An aspartate projects from one helix of the target, an ester cyclase from Mucilaginibacter (possibly a single domain of it), placing a negative charge beside a patch of phenylalanines. The binder is a nanobody that reaches this site with its CDR1 and CDR3 loops. Every structure here is a model, and every binding outcome is a prediction drawn from the modelled interface, not a measurement.

Target sequence: MNNTNKDFIIRWFTEVWNNSNPAVMDEMLHPDVKVHGVGETFTGSHLFKDFYDDFRKVYSNLKFDIEKMISEGDEIAALVNVFGIHTATGKEVHFSGVTIAKIEDGVLTSGWNYFDFLGLSKQVGNLEPEQLRK

Starting nanobody: QVQLQESGGGLVQAGGSLRLSCAASGSSRRFNRMGWYRQAPGKQRELVAHSTSDGSTDYADSVKGRFTISRDNAKNTVYLQMNSLKPEDTAVYYCNARRYYGNFGSFDYWGQGTQVTVSS

The two are predicted to dock like this:
Amino acid sequence: MNNTNKDFIIRWFTEVWNNSNPAVMDEMLHPDVKVHGVGETFTGSHLFKDFYDDFRKVYSNLKFDIEKMISEGDEIAALVNVFGIHTATGKEVHFSGVTIAKIEDGVLTSGWNYFDFLGLSKQVGNLEPEQLRK
Amino acid sequence: QVQLQESGGGLVQAGGSLRLSCAASGSSRRFNRMGWYRQAPGKQRELVAHSTSDGSTDYADSVKGRFTISRDNAKNTVYLQMNSLKPEDTAVYYCNARRYYGNFGSFDYWGQGTQVTVSS
Repeated sequence: MNNTNKDFIIRWFTEVWNNSNPAVMDEMLHPDVKVHGVGETFTGSHLFKDFYDDFRKVYSNLKFDIEKMISEGDEIAALVNVFGIHTATGKEVHFSGVTIAKIEDGVLTSGWNYFDFLGLSKQVGNLEPEQLRK
Repeated sequence: QVQLQESGGGLVQAGGSLRLSCAASGSSRRFNRMGWYRQAPGKQRELVAHSTSDGSTDYADSVKGRFTISRDNAKNTVYLQMNSLKPEDTAVYYCNARRYYGNFGSFDYWGQGTQVTVSS
């Protein structure tokens, strides 16, 4: 029942993030995927690819480790621990959060991403003023 | 991969004008802020002007009233109209584009720079 969703999300983190294989996104993301929790909500796989590129410029040696998965219907939630290196400073970073994915016809159509970004920012010493976040 | 391409630099006499352009490619996502910085020999890079996607602008005091920044969001392009140029405006002008992802912070891209030389 939900093993297909678990296999999907494992492949997502393994290939796209841990193996640095972004070409897999073309097969796993719906072109009109709706993405929440990465700044303002946006629609489009090409916009997620922009975020992926931006994030990997700043953080290297990323490892996404799935701690727990709960699947229901066409949705899966994954509790994830993320390890990496802040490229500019060489500092090791670790933060955690949840990804919820809606998977329809074998592709991701919506994603919700809620991670401890404040904790990440404190590790690298970078808290930006509100007006710079516009 | 995001790339920023500056154009419009050159040699101009004091009192003259130049218009700089910077086009961003390799990205479909808009930038929250685009702008111009400059660096003269032996000096630190300094802000000239920037414009946010909502139309807000900010200028260095030394260029207010002489320089005008504008954006074409559809083309991911920023412009700097430089009037009443002075020899002290001589510098390499760098395009900057910034994206923001909430608490993830900001991510900056820089162009290679374009030389502006103002002769007396």

Numbering runs sequentially along each chain, without an antibody scheme. The aspartate is the target's Asp54, met by Arg99, Tyr101, Phe107 and Tyr109 of CDR3. Each step makes one replacement in the working design, the best so far, and is judged against it.

With tyrosine in place of Ser27, the predicted strength of binding shrinks. This CDR1 serine hydrogen-bonds to the target's Asp50. The variant has no reliable pose, so crowding by the larger ring is only a guess.

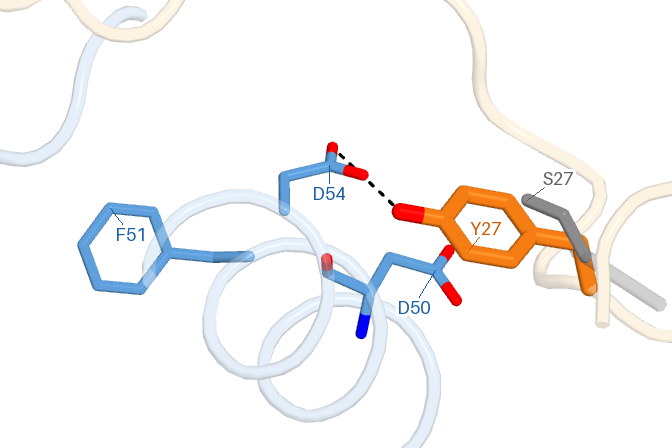
Tyrosine in place of Ser27 near the target's Asp50, Phe51 and Asp54, with the old side chain gray, the new one orange and target residues blue. The close-ups each come from a single predicted structure, whose polar contacts are dashed; the text follows the consensus of the predictions, so the two can differ.

When aspartate is introduced in place of Ser106 in CDR3, computed affinity holds steady. The serine has no lasting contact. The aspartate forms a salt bridge with the target's Arg133, which also gains hydrogen bonds from the binder's Tyr100 and Gly102, but repulsion from the target's nearby Glu128 may cancel the benefit. Serine stays.

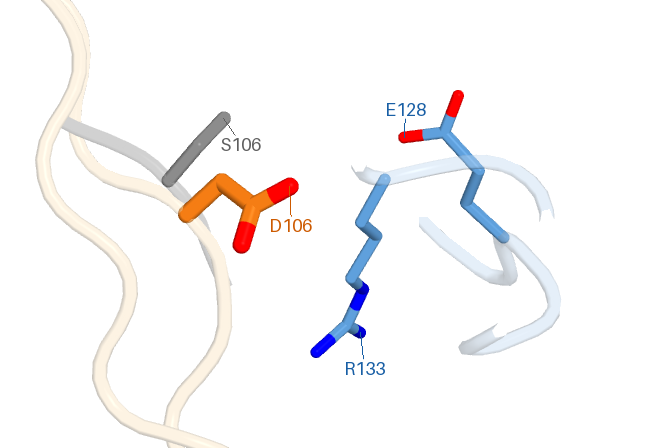
Aspartate in place of Ser106, with the target's Glu128 and Arg133.

Tyrosine in place of Phe107 is predicted to leave a poorer binder. The phenylalanine rests against the target's Asp54 and Val58. An added hydroxyl may be hard to accommodate there, though the variant's pose is too uncertain to tell.

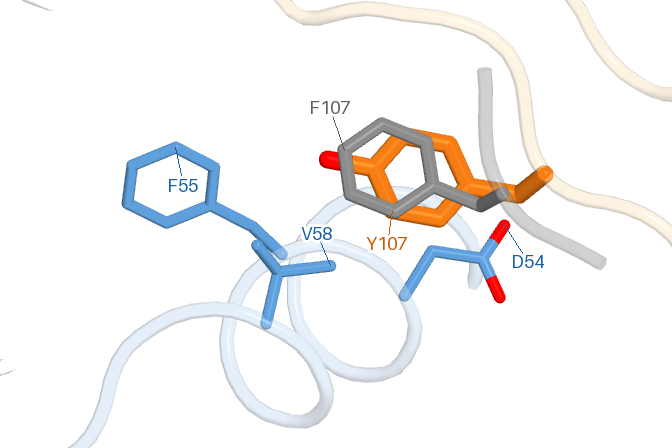
Tyrosine in place of Phe107, with the target's Asp54, Phe55 and Val58.

Aspartate in place of Asn103 seems inconsequential for predicted binding. The asparagine lies against the target's Phe117, whereas the aspartate only grazes Phe117, Leu118 and Ser121. That packing apparently counts for little, and asparagine is kept.

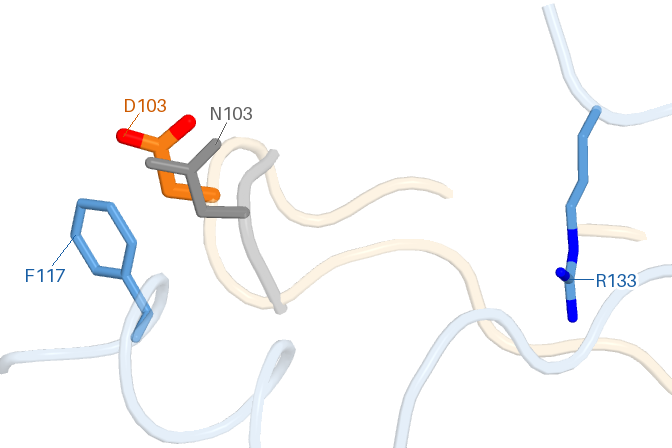
Aspartate in place of Asn103, with the target's Phe117 and Arg133.

The modelled outcome for arginine in place of Tyr101 is a loss. The tyrosine fits against the target's Val38, Phe51 and Asp54, hydrogen-bonding to Asp54 and the Phe51 backbone. Arginine could in principle pair with the acid, but no dependable pose emerges, suggesting that charge cannot substitute for the ring's fit.

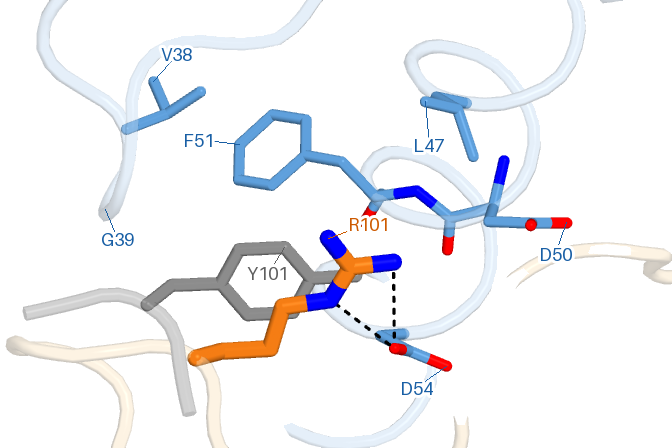
Arginine in place of Tyr101, with target residues including Val38, Phe51 and Asp54.

For glutamate in place of Tyr109, the computed verdict is steady. A hydrogen bond to the target's Asp54 and packing against Asp54 and Lys57 give way to a salt bridge with Lys57. The pose shifts, and the binder's Arg29 loses contacts with the target's Leu47 and Asp50. The exchange appears even, and the starting sequence remains the working design.

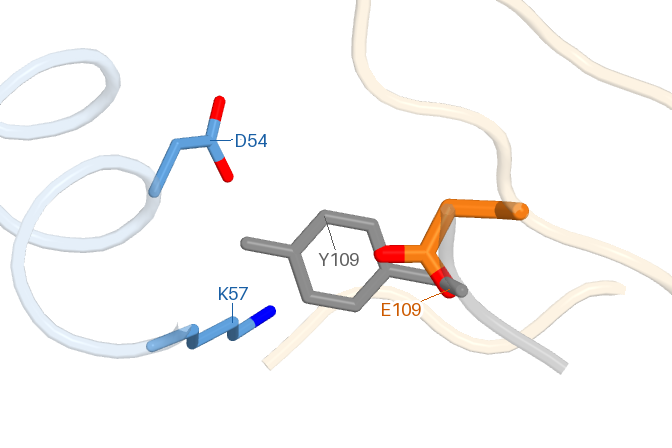
Glutamate in place of Tyr109, with the target's Asp54 and Lys57.

With leucine in place of Phe104, the predicted strength of binding grows greatly. Both side chains nestle against the target's Phe51, Phe55 and Phe117, but the leucine's backbone also hydrogen-bonds to Ser121 and Asn126. The binder's Arg29, Asn103 and Ser106 gain contacts with the target's Leu47, Leu118 and Asn126, respectively. The smaller hydrophobic group probably lets the loop seat more closely. This variant becomes the working design.

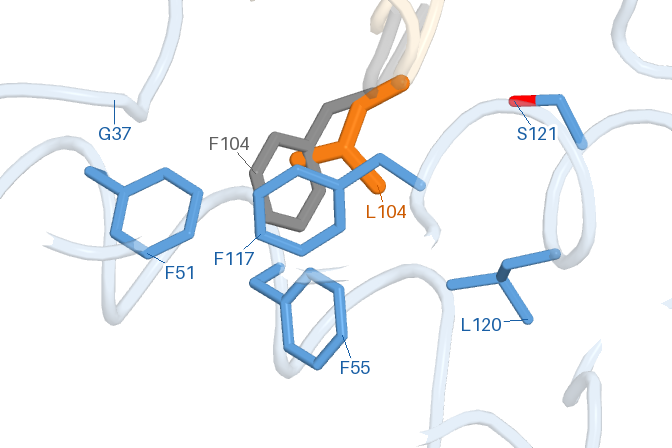
Leucine in place of Phe104, with target residues including Phe51, Phe55, Phe117 and Ser121.

Once lysine stands in place of Tyr101, computed affinity falls steeply. The ring and its hydrogen bond to the target's Asp54 are removed, and the model cannot settle on a pose. Like arginine, a flexible cation seems ill suited to this partly hydrophobic spot.

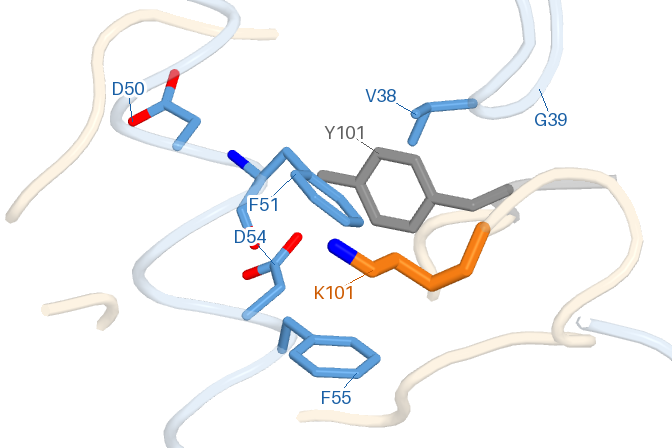
Lysine in place of Tyr101, laid onto the earlier design's pose, with target residues including Val38, Phe51 and Asp54.

Proline in place of Ser106 is predicted to make a better binder. The serine's backbone now hydrogen-bonds to the target's Asn126; proline packs against that residue instead, and the binder's Gly105 takes over the bond. The binder's Asn103 and Leu104 give up contacts with the target's Phe117 and Ser121, respectively, so the gain may come from stiffening the loop in a useful shape. Proline joins Leu104 in the working design.

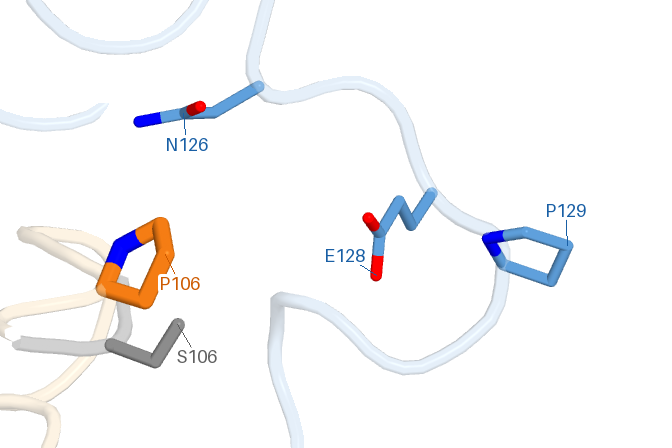
Proline in place of Ser106, with the target's Asn126, Glu128 and Pro129.

Tyrosine in place of Arg99 appears unfavorable to modelled binding. The salt bridge to the target's Asp54 disappears, and tyrosine finds no stable partner. The binder's Arg29 pairs with Asp54 instead, abandoning the target's Phe42 and Leu47, so the cost seems to spread from CDR3 into CDR1.

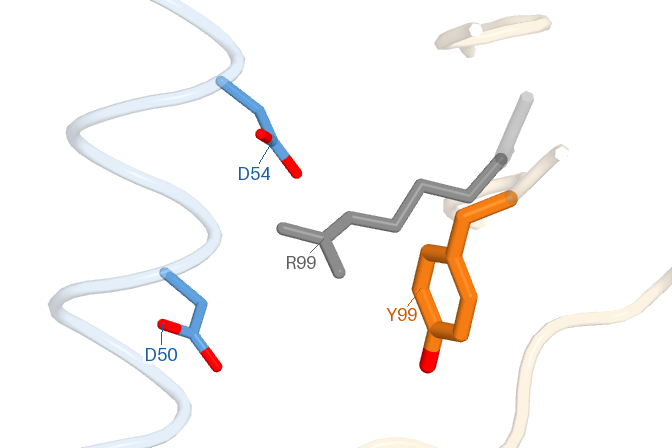
Tyrosine in place of Arg99, with the target's Asp50 and Asp54.

The predicted outcome for glycine in place of Ser27 is a wash. Glycine loses the hydrogen bond to the target's Asp50 and scarcely reaches it. That bond thus looks dispensable, which points to bulk as tyrosine's earlier problem. Serine is retained.

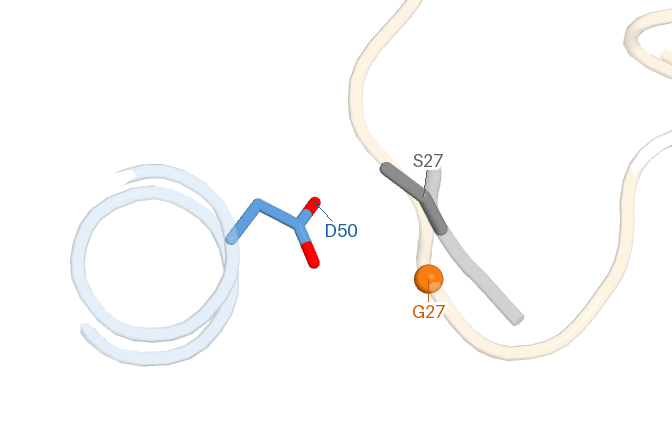
Glycine in place of Ser27, with the target's Asp50.

For glutamate in place of Leu104, the computed verdict is much worse. Glutamate still lies against the target's Phe55 and Phe117 but loses Phe51, and the binder's Asn103 parts from the target's Leu118. The likely cost is stripping water from a charge to lodge it among aromatic rings.

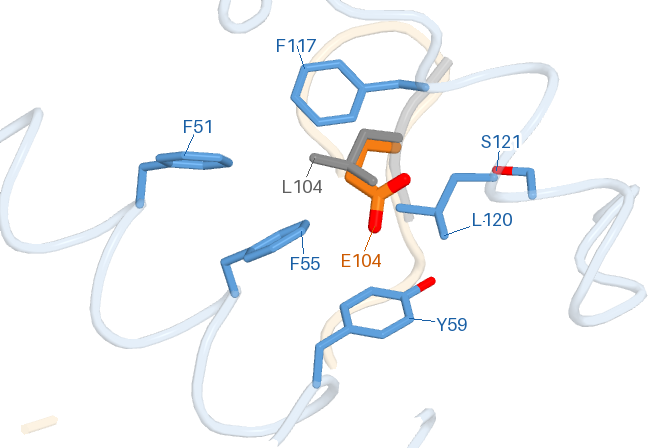
Glutamate in place of Leu104, with target residues including Phe51, Phe55 and Phe117.

With glutamine in place of Gly105, the expected strength of binding shrinks. Glutamine hydrogen-bonds to the target's Tyr59 and Ser121 and packs against Val124, but the backbone bond to Asn126 is lost and the pose moves. The new contacts may not repay the displacement needed to fit a side chain.

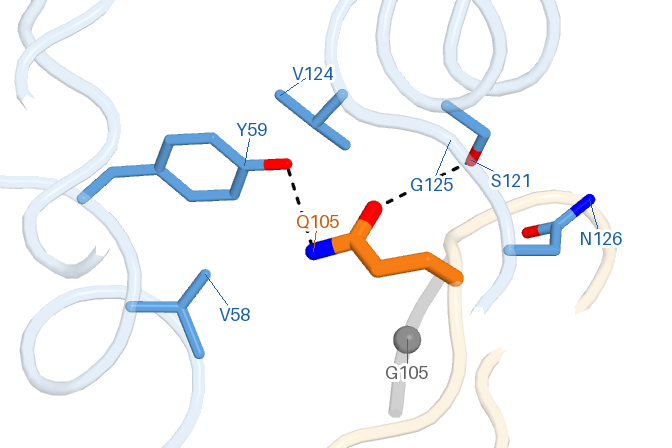
Glutamine in place of Gly105, with target residues including Tyr59, Ser121, Val124 and Asn126.

When phenylalanine is introduced in place of Tyr101, predicted affinity falls sharply. The ring still packs against the target's Val38, Phe51 and Asp54, but the hydrogen bond to Asp54 is gone. Since only the hydroxyl differs, this bond is probably central to the interface.

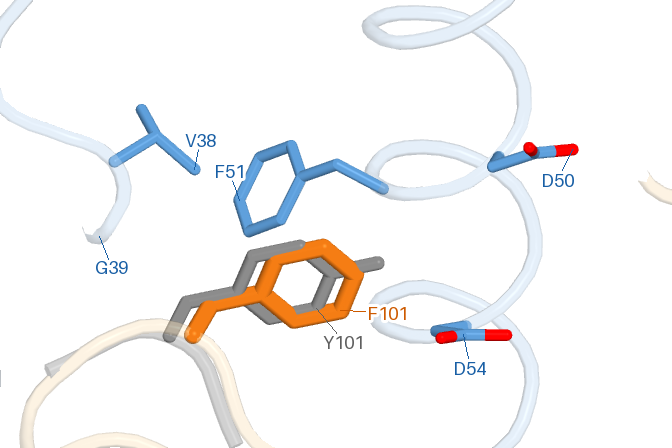
Phenylalanine in place of Tyr101, with target residues including Val38, Phe51 and Asp54.

Alanine in place of Gly102 is predicted to leave binding essentially unchanged. Either residue merely brushes the target's Gly39, so the methyl group seems to be tolerated without finding a use. Glycine stays.

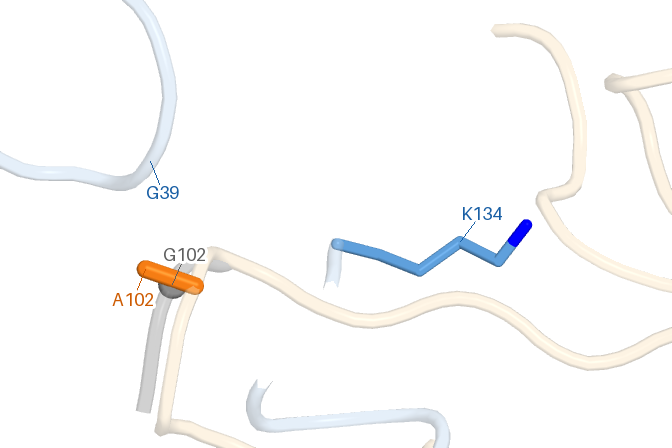
Alanine in place of Gly102, with the target's Gly39 and Lys134.

Methionine in place of Arg29 seems favorable to computed binding. It preserves this CDR1 position's packing against the target's Phe42, Leu47 and Asp50 and its backbone bond to Asp50, losing only a hydrogen bond to the Leu47 backbone. An uncharged chain plausibly suits the hydrophobic Phe42 and Leu47 better. The working design takes up methionine.

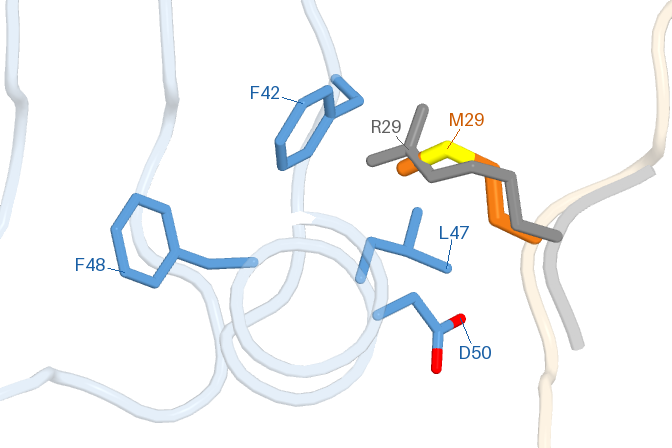
Methionine in place of Arg29, with the target's Phe42, Leu47, Phe48 and Asp50.

The modelled outcome for leucine in place of Tyr101 is a large loss. No trustworthy pose results. Leucine offers neither a flat ring for the target's Val38 and Phe51 nor a hydroxyl for Asp54, and hydrophobicity alone appears insufficient.

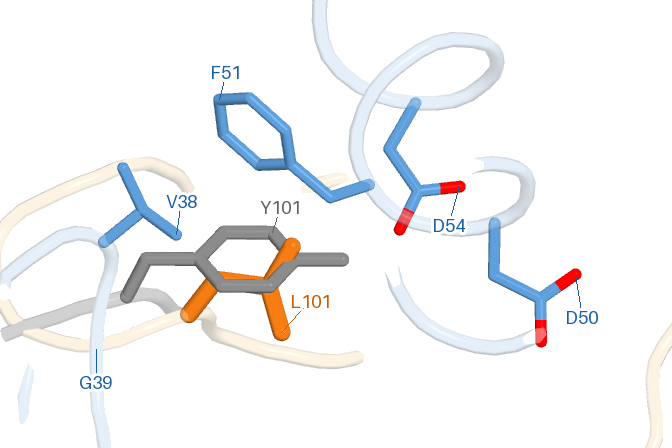
Leucine in place of Tyr101, with target residues including Val38, Phe51 and Asp54.

For serine in place of Asn32, the predicted verdict is worse. This CDR1 asparagine only skims the target's Arg133 and Lys134, and serine makes no persistent contact. Such faint contacts do not explain the loss.

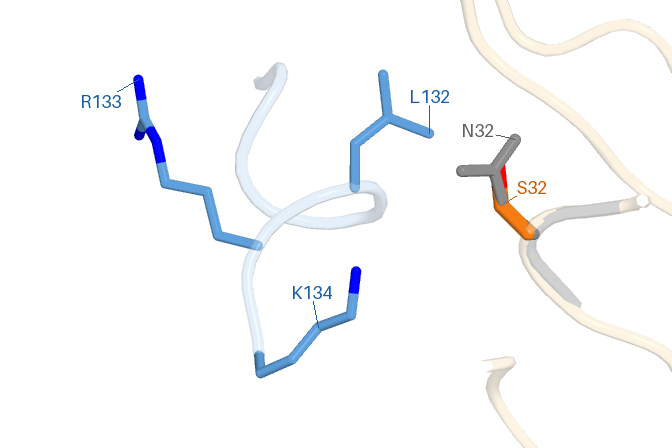
Serine in place of Asn32, with the target's Leu132, Arg133 and Lys134.

The best design overall carries Met29, Leu104 and Pro106. Its interface is modelled with confidence, and it is predicted to bind far better than the starting nanobody.

Final nanobody: QVQLQESGGGLVQAGGSLRLSCAASGSSMRFNRMGWYRQAPGKQRELVAHSTSDGSTDYADSVKGRFTISRDNAKNTVYLQMNSLKPEDTAVYYCNARRYYGNLGPFDYWGQGTQVTVSS

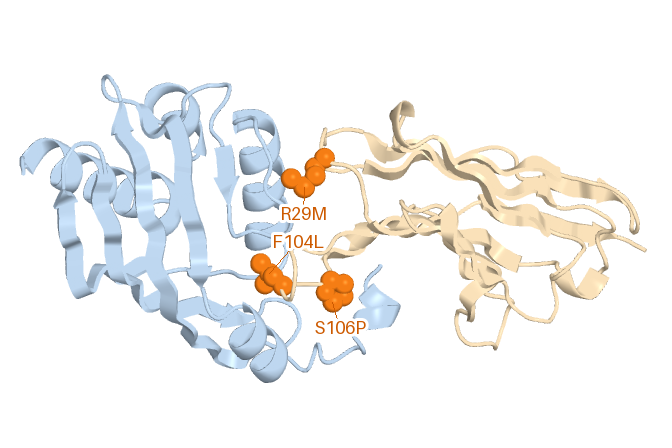
The whole final complex, with the target pale blue, the binder pale orange and the side chains that differ from the start as orange spheres.

The predictions favor a binder that serves the target's Asp54 with both a salt bridge from Arg99 and a hydrogen bond from Tyr101, where every alternative tried fares worse. They favor hydrophobic side chains of suitable shape around that anchor: leucine at binder position 104 against the target's Phe51, Phe55 and Phe117, phenylalanine at 107 against Val58, and methionine at 29 against Phe42 and Leu47. Glycine at 105 and proline at 106 suit the loop where it passes the target's Asn126.

Binder positions 102, 103 and 109 tolerate the replacements tried, and 27 accepts glycine, while Asn32 is best left in place. The models argue against a negative charge at 104, a bulky ring at 27, a long side chain at 105, and either adding a hydroxyl at 107 or removing the one at 101.